# A minibinder against a Streptomyces peptidase inhibitor family I36 protein

The surface this binder covers is a patchwork of strands, helical segments and loops, with aromatic side chains lying among polar and charged ones. It belongs to a peptidase inhibitor family I36 protein from Streptomyces. The 86-residue starting design meets it with helix 1, the following loop and helix 3.

Target sequence: MLAAVVGLTTVGSPALAADGTSDTHCVTVIDGVKAGEKVSGVRSHTCFTGAGAAAQAKSAAPSAAAATELMIWSEHSSWGGVYDRIYGYDGNCDATGYAFNPSTWWSNNLSSFQVLSGCNKSYLSGPRGNGSFTGNVSYVGNTLNDAVTYIKVWNG

Starting binder: DDAKYEPFDNMLDDFLKNPKGSKNDLQPHSKAGKKFKKAMKKLAKIAPKLSKKQARAIGRAEYRQYIAVQKQKKAQRRAKRKAKSQ

This is the structural model for those sequences.
């Protein structure tokens, strides 16, 4: 049995609980965008909680032969806080790229991100507006901060 | 332990190679962010005399102080959203 502990971590906890008590890190693997669809399908979403969660998530990441690391999403600006690794099943970022809807938690918490494996362009949108970026993004801006519901990344 | 800092370590390593031209440029968005950027610039001045491990240790200490402020701010926003959704 894997030692993955499902702790009492909660998103949106009071300020007393926010400082390091929800140390959850996930690995998400998505498909490329299919014909006639605007978003990738989710193949897997695996999470670890606790002091070793980041290392466990890194160890659980798919091999380079199986999937390609596309993005790292971070909770706070300047790539701080908890982070998730996002992998693409359909190879490196190319002109077609990958498109996805973040989870509800990430839609309400994403503030910065890094791009990898040929992903160098991004388009983010949400209820307050949208933005396009090149390269790593240390802050998505007030319009998108904690309000991203759609992300597309590609090689441009 | 080190995996916890991977996104920060990536940014720090890149910043210390080219503090003025790094694509991971630290953009201050608050008073705490300005203090953090100043600390990273100070670290960059002494970094050539430091091992990579030493530079990361100093950088991570400053990073922890900055993130503590960011966590507090976001915890307030999360509490506001939870109260509104009930």
């Amino acid at each position: 049995m894997l030692a993955a502990v499902v702790g009492l971590t909660t998103v949106g906890s009071p300020a007393l609980a926010a400082d390091g008590t929800s140390d959850t890190h996930c690995v998400t693997v998505i498909d490329g965008v299919k014909a006639g669809e605007k978003v990738s399908g989710v193949r897997s979403h695996t999470c670890f909680t606790g002091a070793g969660a980041a290392a466990q998530a890194k160890s659980a990441a798919p091999s380079a032969a199986a999937a390609t690391e596309l993005m790292i999403w971070s909770e706070h600006s300047s790539w701080g806080g908890v982070y998730d690794r996002i992998y693409g099943y359909d190879g490196n970022c190319d002109a077609t790229g990958y498109a996805f809807n973040p989870s509800t938690w990430w839609s309400n918490n994403l503030s910065s991100f890094q791009v990898l494996s040929g992903c160098n362009k991004s388009y983010l949108s949400g209820p307050r507006g949208n933005g396009s970026f090149t390269g790593n993004v240390s802050y998505v801006g007030n319009t998108l901060n904690d309000a991203v519901t759609y992300i597309k990344v590609w090689n441009g | 332990d080190d995996a916890k800092y991977e996104p920060f370590d990536n940014m720090l390593d890149d910043f210390l190679k080219n503090p003025k031209g790094s694509k991971n440029d630290l953009q201050p968005h608050s008073k705490a962010g300005k203090k953090f950027k100043k600390a990273m610039k100070k670290l960059a001045k002494i970094a050539p005399k430091l091992s990579k491990k030493q530079a990361r240790a100093i950088g991570r200490a400053e990073y922890r102080q900055y993130i503590a402020v960011q966590k507090q701010k976001k915890a307030q926003r999360r509490a506001k959203r939870k109260a509104k959704s009930q």

Nothing here is measured in a lab: all structures and outcomes are computed predictions. Each mutant is made from, and compared with, the parent, meaning the best design so far.

## Helix 3

Q: Would you expect R77K to help the binder engage the target?

A: No, predicted engagement is about the same. Binder Arg77 rests against target Asp146 and forms a salt bridge with it. Lysine does both too, suggesting that either positive side chain serves.

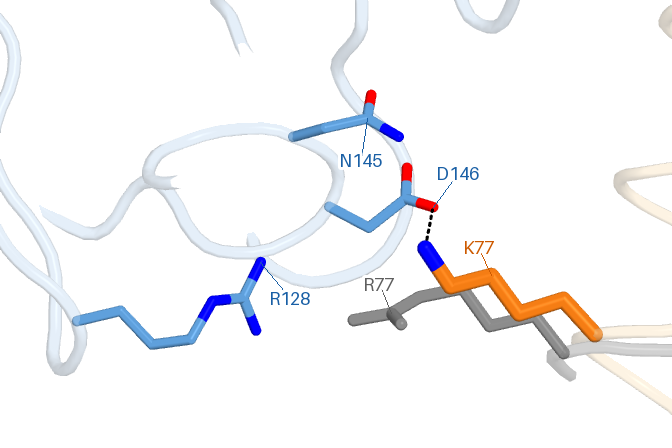
R77K, with the old side chain in gray, the new one in orange, and target Arg128, Asn145 and Asp146 in blue. These views use one predicted model apiece and draw its polar contacts as dashes; the text follows the consensus of the predictions, so the two can differ.

Q: Does I67V leave binding unchanged?

A: Yes, essentially, in the prediction. Binder Ile67 packs against target His76 and Gly80. Valine, one carbon smaller, only grazes that area, so the looser fit seems tolerable.

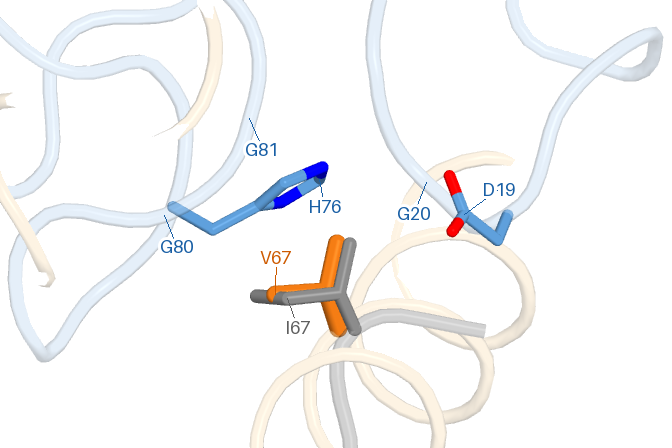
I67V near target Gly20, His76, Gly80 and Gly81.

## Helix 1

Q: Does E6W reduce binding?

A: Yes, predicted binding falls. Binder Glu6 forms salt bridges with target Lys58 and Arg85, which a neutral tryptophan cannot do. Its bulk may also be awkward, but the mutant cannot be placed reliably, so the cause is uncertain.

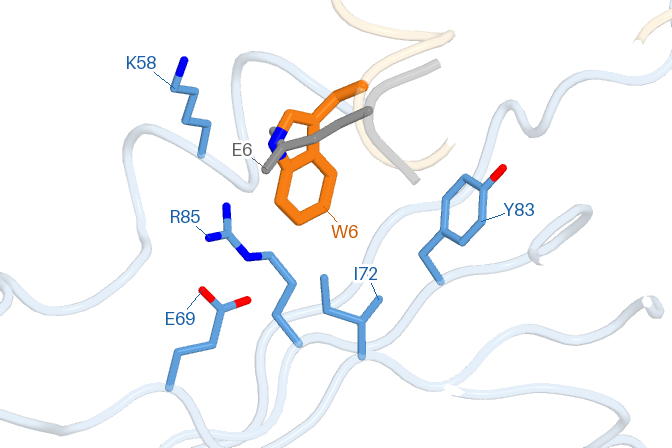
E6W near target Lys58, Ile72, Tyr83 and Arg85.

Q: If E6L were built, would it beat the parent?

A: Probably not; they are expected to be even. Leucine exchanges the salt bridges for packing against target Ile72, Tyr83 and Arg85, which may compensate. Lost charge alone is therefore unlikely to explain the tryptophan result.

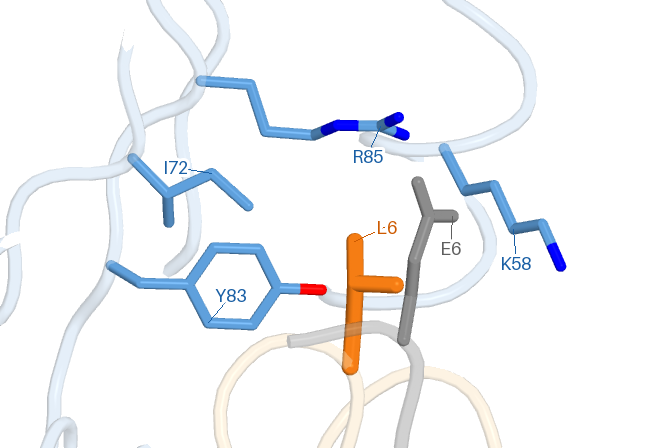
E6L with target Lys58, Ile72, Tyr83 and Arg85.

## The loop and the outer ends of the helices

Q: Compared with the parent, does H29T bind better?

A: No, predicted binding is on a par. In the binder's loop, His29 lies against target Tyr139. Threonine finds no lasting partner, and binder Asn24 loses its hydrogen bond to target Asn136, yet neither loss has an evident cost.

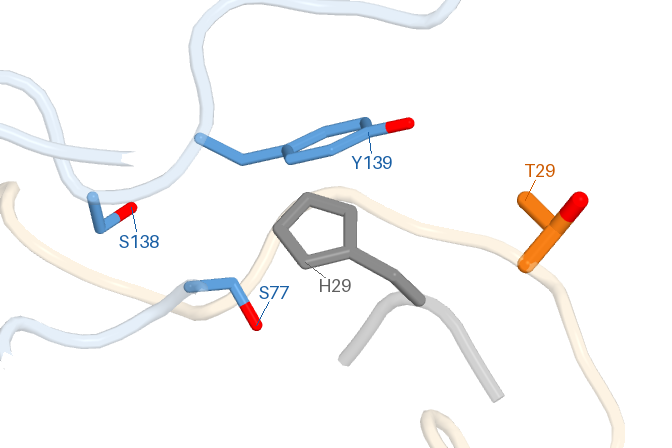
H29T near target Ser77, Ser138 and Tyr139.

Q: Should K4P help the binder engage?

A: No, modelled engagement seems unaffected. In helix 1, Lys4 brushes target Ala54 and Tyr83, whereas proline settles against Ala54. The binder shifts, losing the packing of its Asn24 on target Trp79 and its Gln70 on target His76, so gain and loss may cancel.

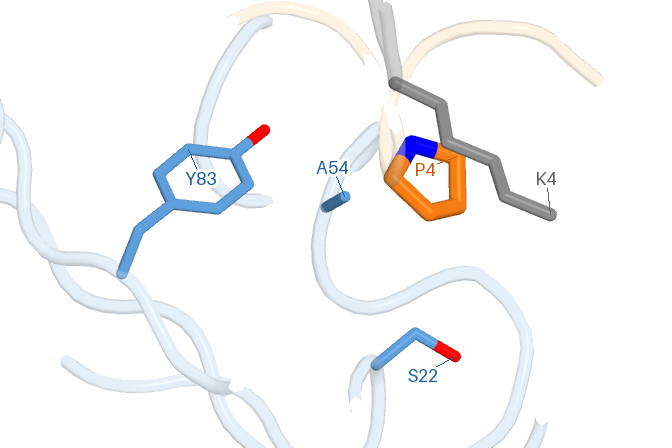
K4P near target Ser22, Ala54 and Tyr83.

Q: Does R78L leave binding as it is?

A: Yes, predicted binding stays level. Leucine gives up the salt bridge to target Glu75 and the hydrogen bond to target Asn109 that Arg78 makes from helix 3. Binder Lys74 gains a hydrogen bond to that asparagine, perhaps making up the difference.

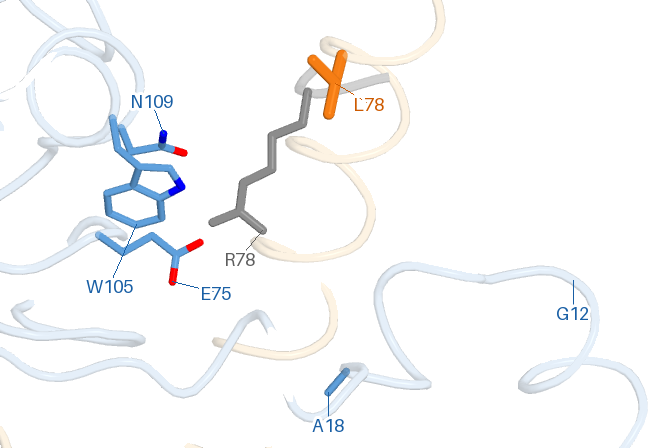
R78L near target Glu75, Trp105 and Asn109.

## The loop after helix 1

Q: Does D25N weaken binding?

A: No, it is predicted to hold. Binder Asp25 skims target Ser138, and asparagine skims both Ser138 and Trp79. Removing the negative charge seems to do little by itself.

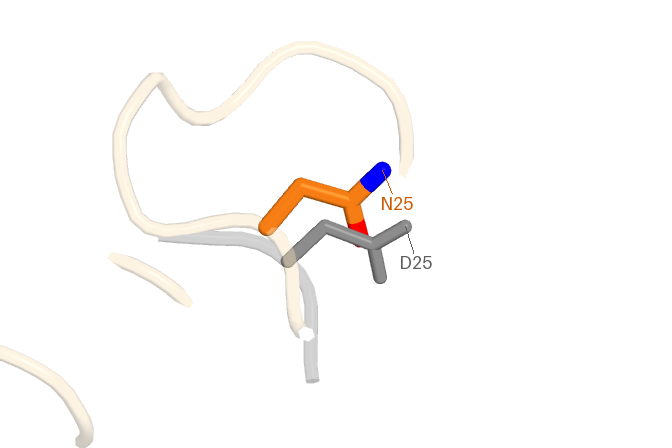
D25N, with no target residue close enough to draw.

Q: Would G21N, once built, outdo the parent?

A: Probably not; the prediction is a tie. Neither glycine nor asparagine keeps in contact with the target here. Binder Asn24 stops packing against target Trp79, apparently without penalty.

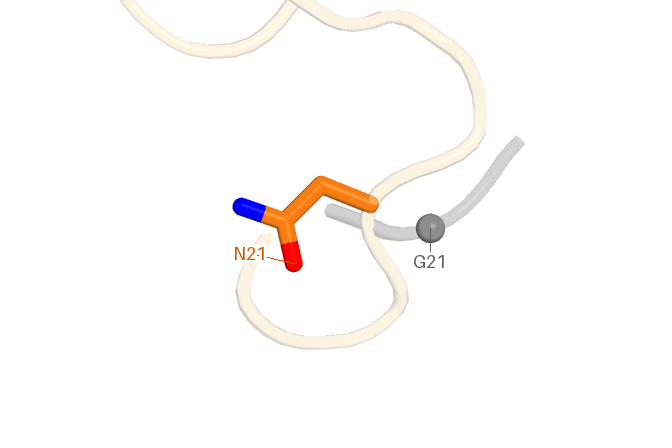
G21N, with no target residue in drawing range.

Q: Does Q27T improve on the parent?

A: No, computed binding is comparable, and the starting design is still the parent. Binder Gln27 only just reaches target Ser138, so the shorter threonine probably sacrifices little by losing touch.

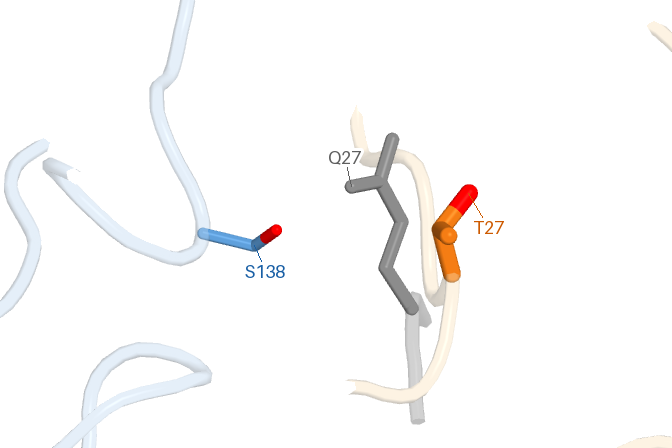
Q27T beside target Ser138.

Q: Would you expect D25K to help?

A: Yes, predicted binding improves, and this mutant becomes the parent. Where aspartate makes glancing contact, Lys25 hydrogen-bonds through its backbone to target Ser138. Since neutral asparagine brings no gain, lysine's positive charge or length may help position the loop.

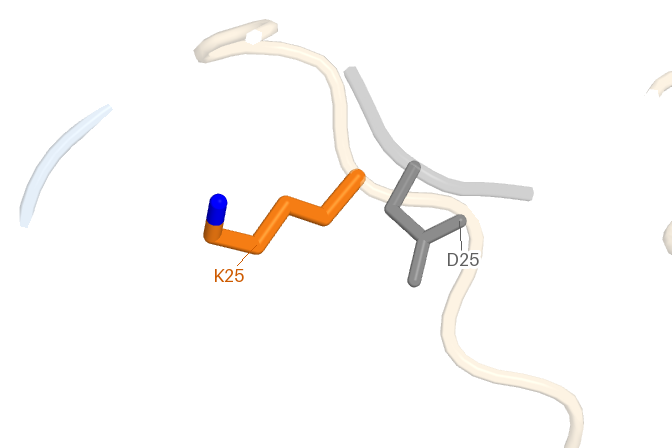
D25K, with no target residue near enough to show.

Q: Is binding unchanged by H29L?

A: No, it is predicted to drop. Leucine lies against target Tyr139 just as histidine does, while threonine loses that contact harmlessly in the earlier parent. The contacts do not explain this decline.

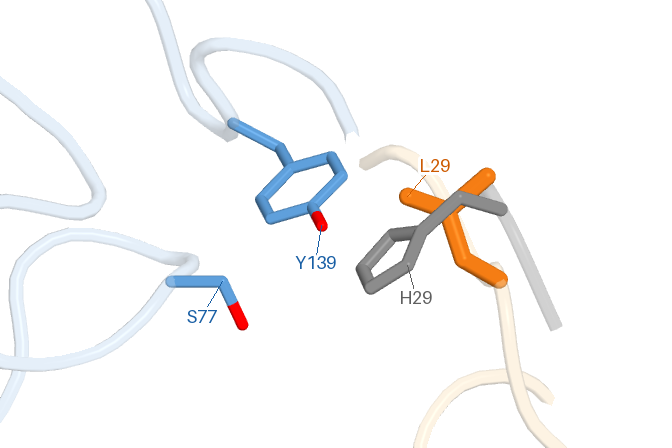
H29L near target Ser77 and Tyr139.

Q: Does N24F reduce binding?

A: Yes, modelled binding weakens. Binder Asn24 packs against target Trp79 and hydrogen-bonds to target Asn136; phenylalanine keeps only the packing. That bond also disappears with H29T at no cost, so the trouble may be a wholly nonpolar ring in a partly polar site.

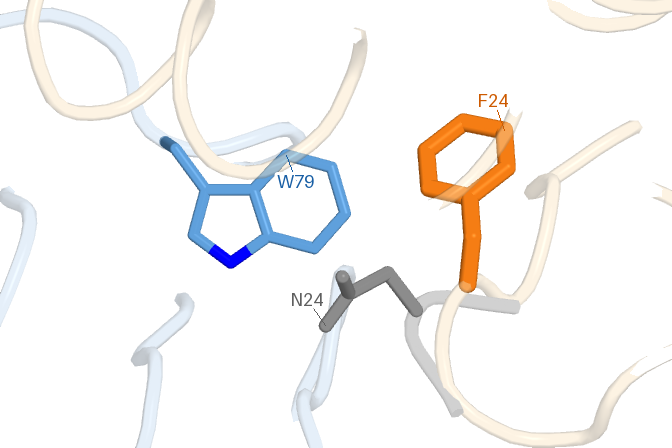
N24F beside target Trp79, with the old binder laid onto the new pose.

## Across helix 3 and the loop

Q: If R81K were made, would it surpass the parent?

A: Probably not; predicted binding is even. Near the end of helix 3, Arg81 hardly reaches target Asp146 and lysine has no stable contact, suggesting a peripheral position.

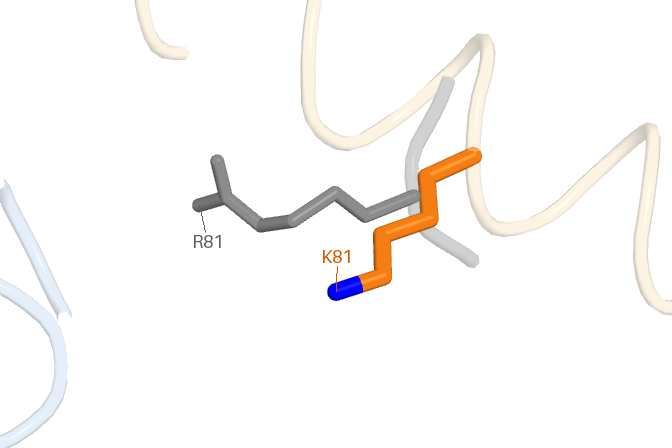
R81K, with the old binder overlaid on the new pose and no target residue close enough to draw.

Q: Set against the parent, does N24Y bind better?

A: Yes, predicted binding is far better, and N24Y+D25K becomes the parent. Tyrosine keeps asparagine's contact with target Trp79 and replaces its hydrogen bond with packing against target Gln114 and Asn136. New hydrogen bonds join binder Asn10 to target Gln114 and the backbone of binder Lys23 to target Asn136. Meanwhile, binder Glu6 loses packing against target Lys58, and binder Tyr63 loses a hydrogen bond to the target's Gly80 backbone.

Tyrosine differs from phenylalanine only by a hydroxyl, which plausibly makes the ring more at home beside the target's two amide side chains.

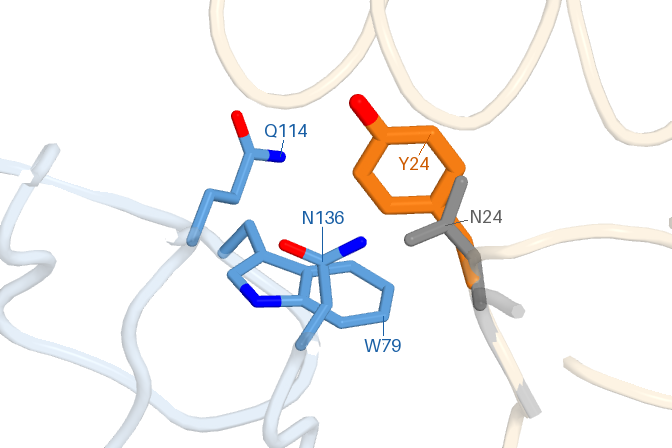
N24Y with target Trp79, Gln114 and Asn136.

Q: Should K74L help engagement?

A: No, it is expected to hinder it. From helix 3, Lys74 hydrogen-bonds to the backbones of target Glu75 and Asn109, lies against His76 and forms a salt bridge with Asp146. Leucine lacks the charged amino group and merely brushes Glu75 and His76. Binder Arg77 also loses its salt bridge to target Asp146, so the lysine appears to anchor a polar network.

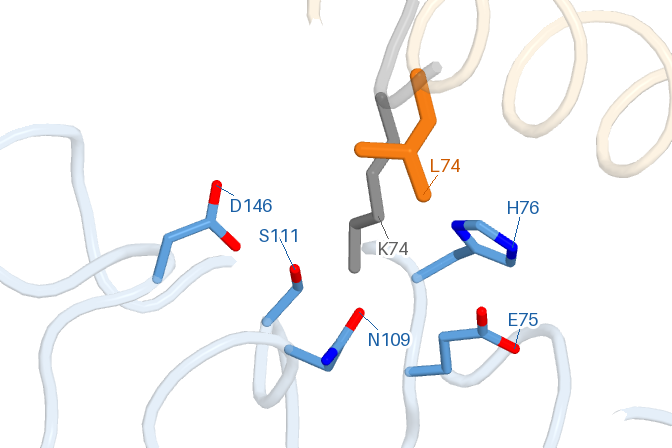
K74L among target Glu75, His76, Asn109, Ser111 and Asp146.

Q: Does Y63T leave binding unchanged?

A: No, predicted binding rises, and the change joins the parent. In helix 3, Tyr63 rests on target Gly80 and hydrogen-bonds to the Gly81 backbone, whereas threonine makes no persistent contact. However, binder Gln70 gains a hydrogen bond to the target's Ser77 backbone, and binder Lys74 gains one to target Ser111. Removing the ring may let the helix seat better farther along.

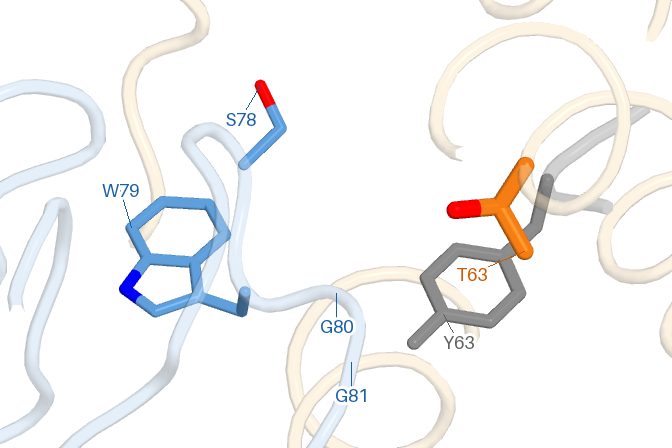
Y63T near target Ser78, Trp79, Gly80 and Gly81.

Q: Does K23N lower binding?

A: Yes, computed binding declines, so lysine stays. In the loop, Lys23 hydrogen-bonds through its backbone to target Asn136, which the replacement only grazes. Asparagine has the same backbone groups, so it may act by altering the loop's shape.

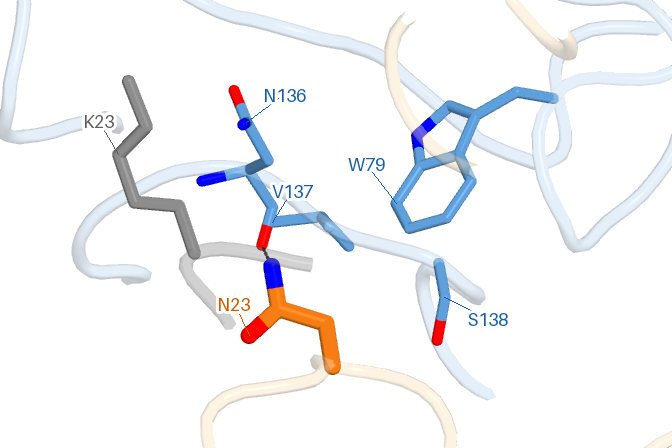
K23N near target Trp79, Asn136, Val137 and Ser138, with the old binder laid onto the new pose.

## The whole interface

The best design is N24Y+D25K+Y63T. It is predicted to bind far better than the start, and its interface is modelled with confidence.

Final binder: DDAKYEPFDNMLDDFLKNPKGSKYKLQPHSKAGKKFKKAMKKLAKIAPKLSKKQARAIGRAETRQYIAVQKQKKAQRRAKRKAKSQ

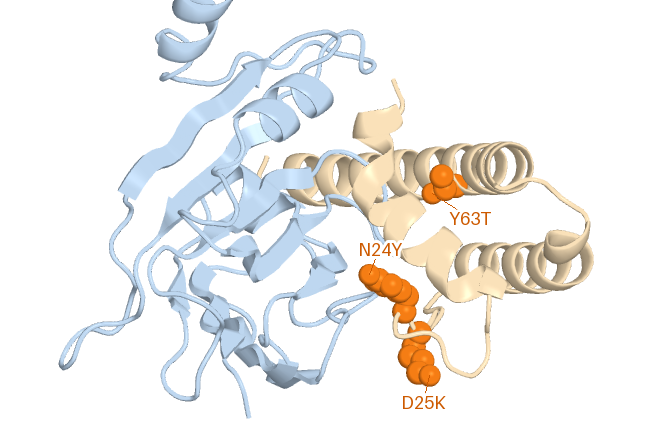
The final complex, with the target pale blue, the binder pale orange and the side chains changed by N24Y+D25K+Y63T as orange spheres.

In the binder's loop, the predictions favor tyrosine at 24, a ring with a polar tip lying against target Trp79, Gln114 and Asn136. They also favor lysines at 23 and 25, whose backbones bond to target Asn136 and Ser138, respectively.

On helix 3, they favor a long, positive lysine at 74, reaching target Asp146 and nearby hydrogen-bond acceptors, and the smaller threonine over tyrosine at 63. Binder Tyr66 and Gln70, never varied here, supply hydrogen bonds to target Ser77. Positions 67, 77, 78 and 81 tolerate the changes tried.

On helix 1, the unvaried Ala3, Pro7 and Met11 provide nonpolar packing, while position 6 accepts either glutamate for salt bridges or leucine for packing. Across the binder, the predictions argue against tryptophan at 6, asparagine at 23, phenylalanine at 24, and leucine at 29 or 74.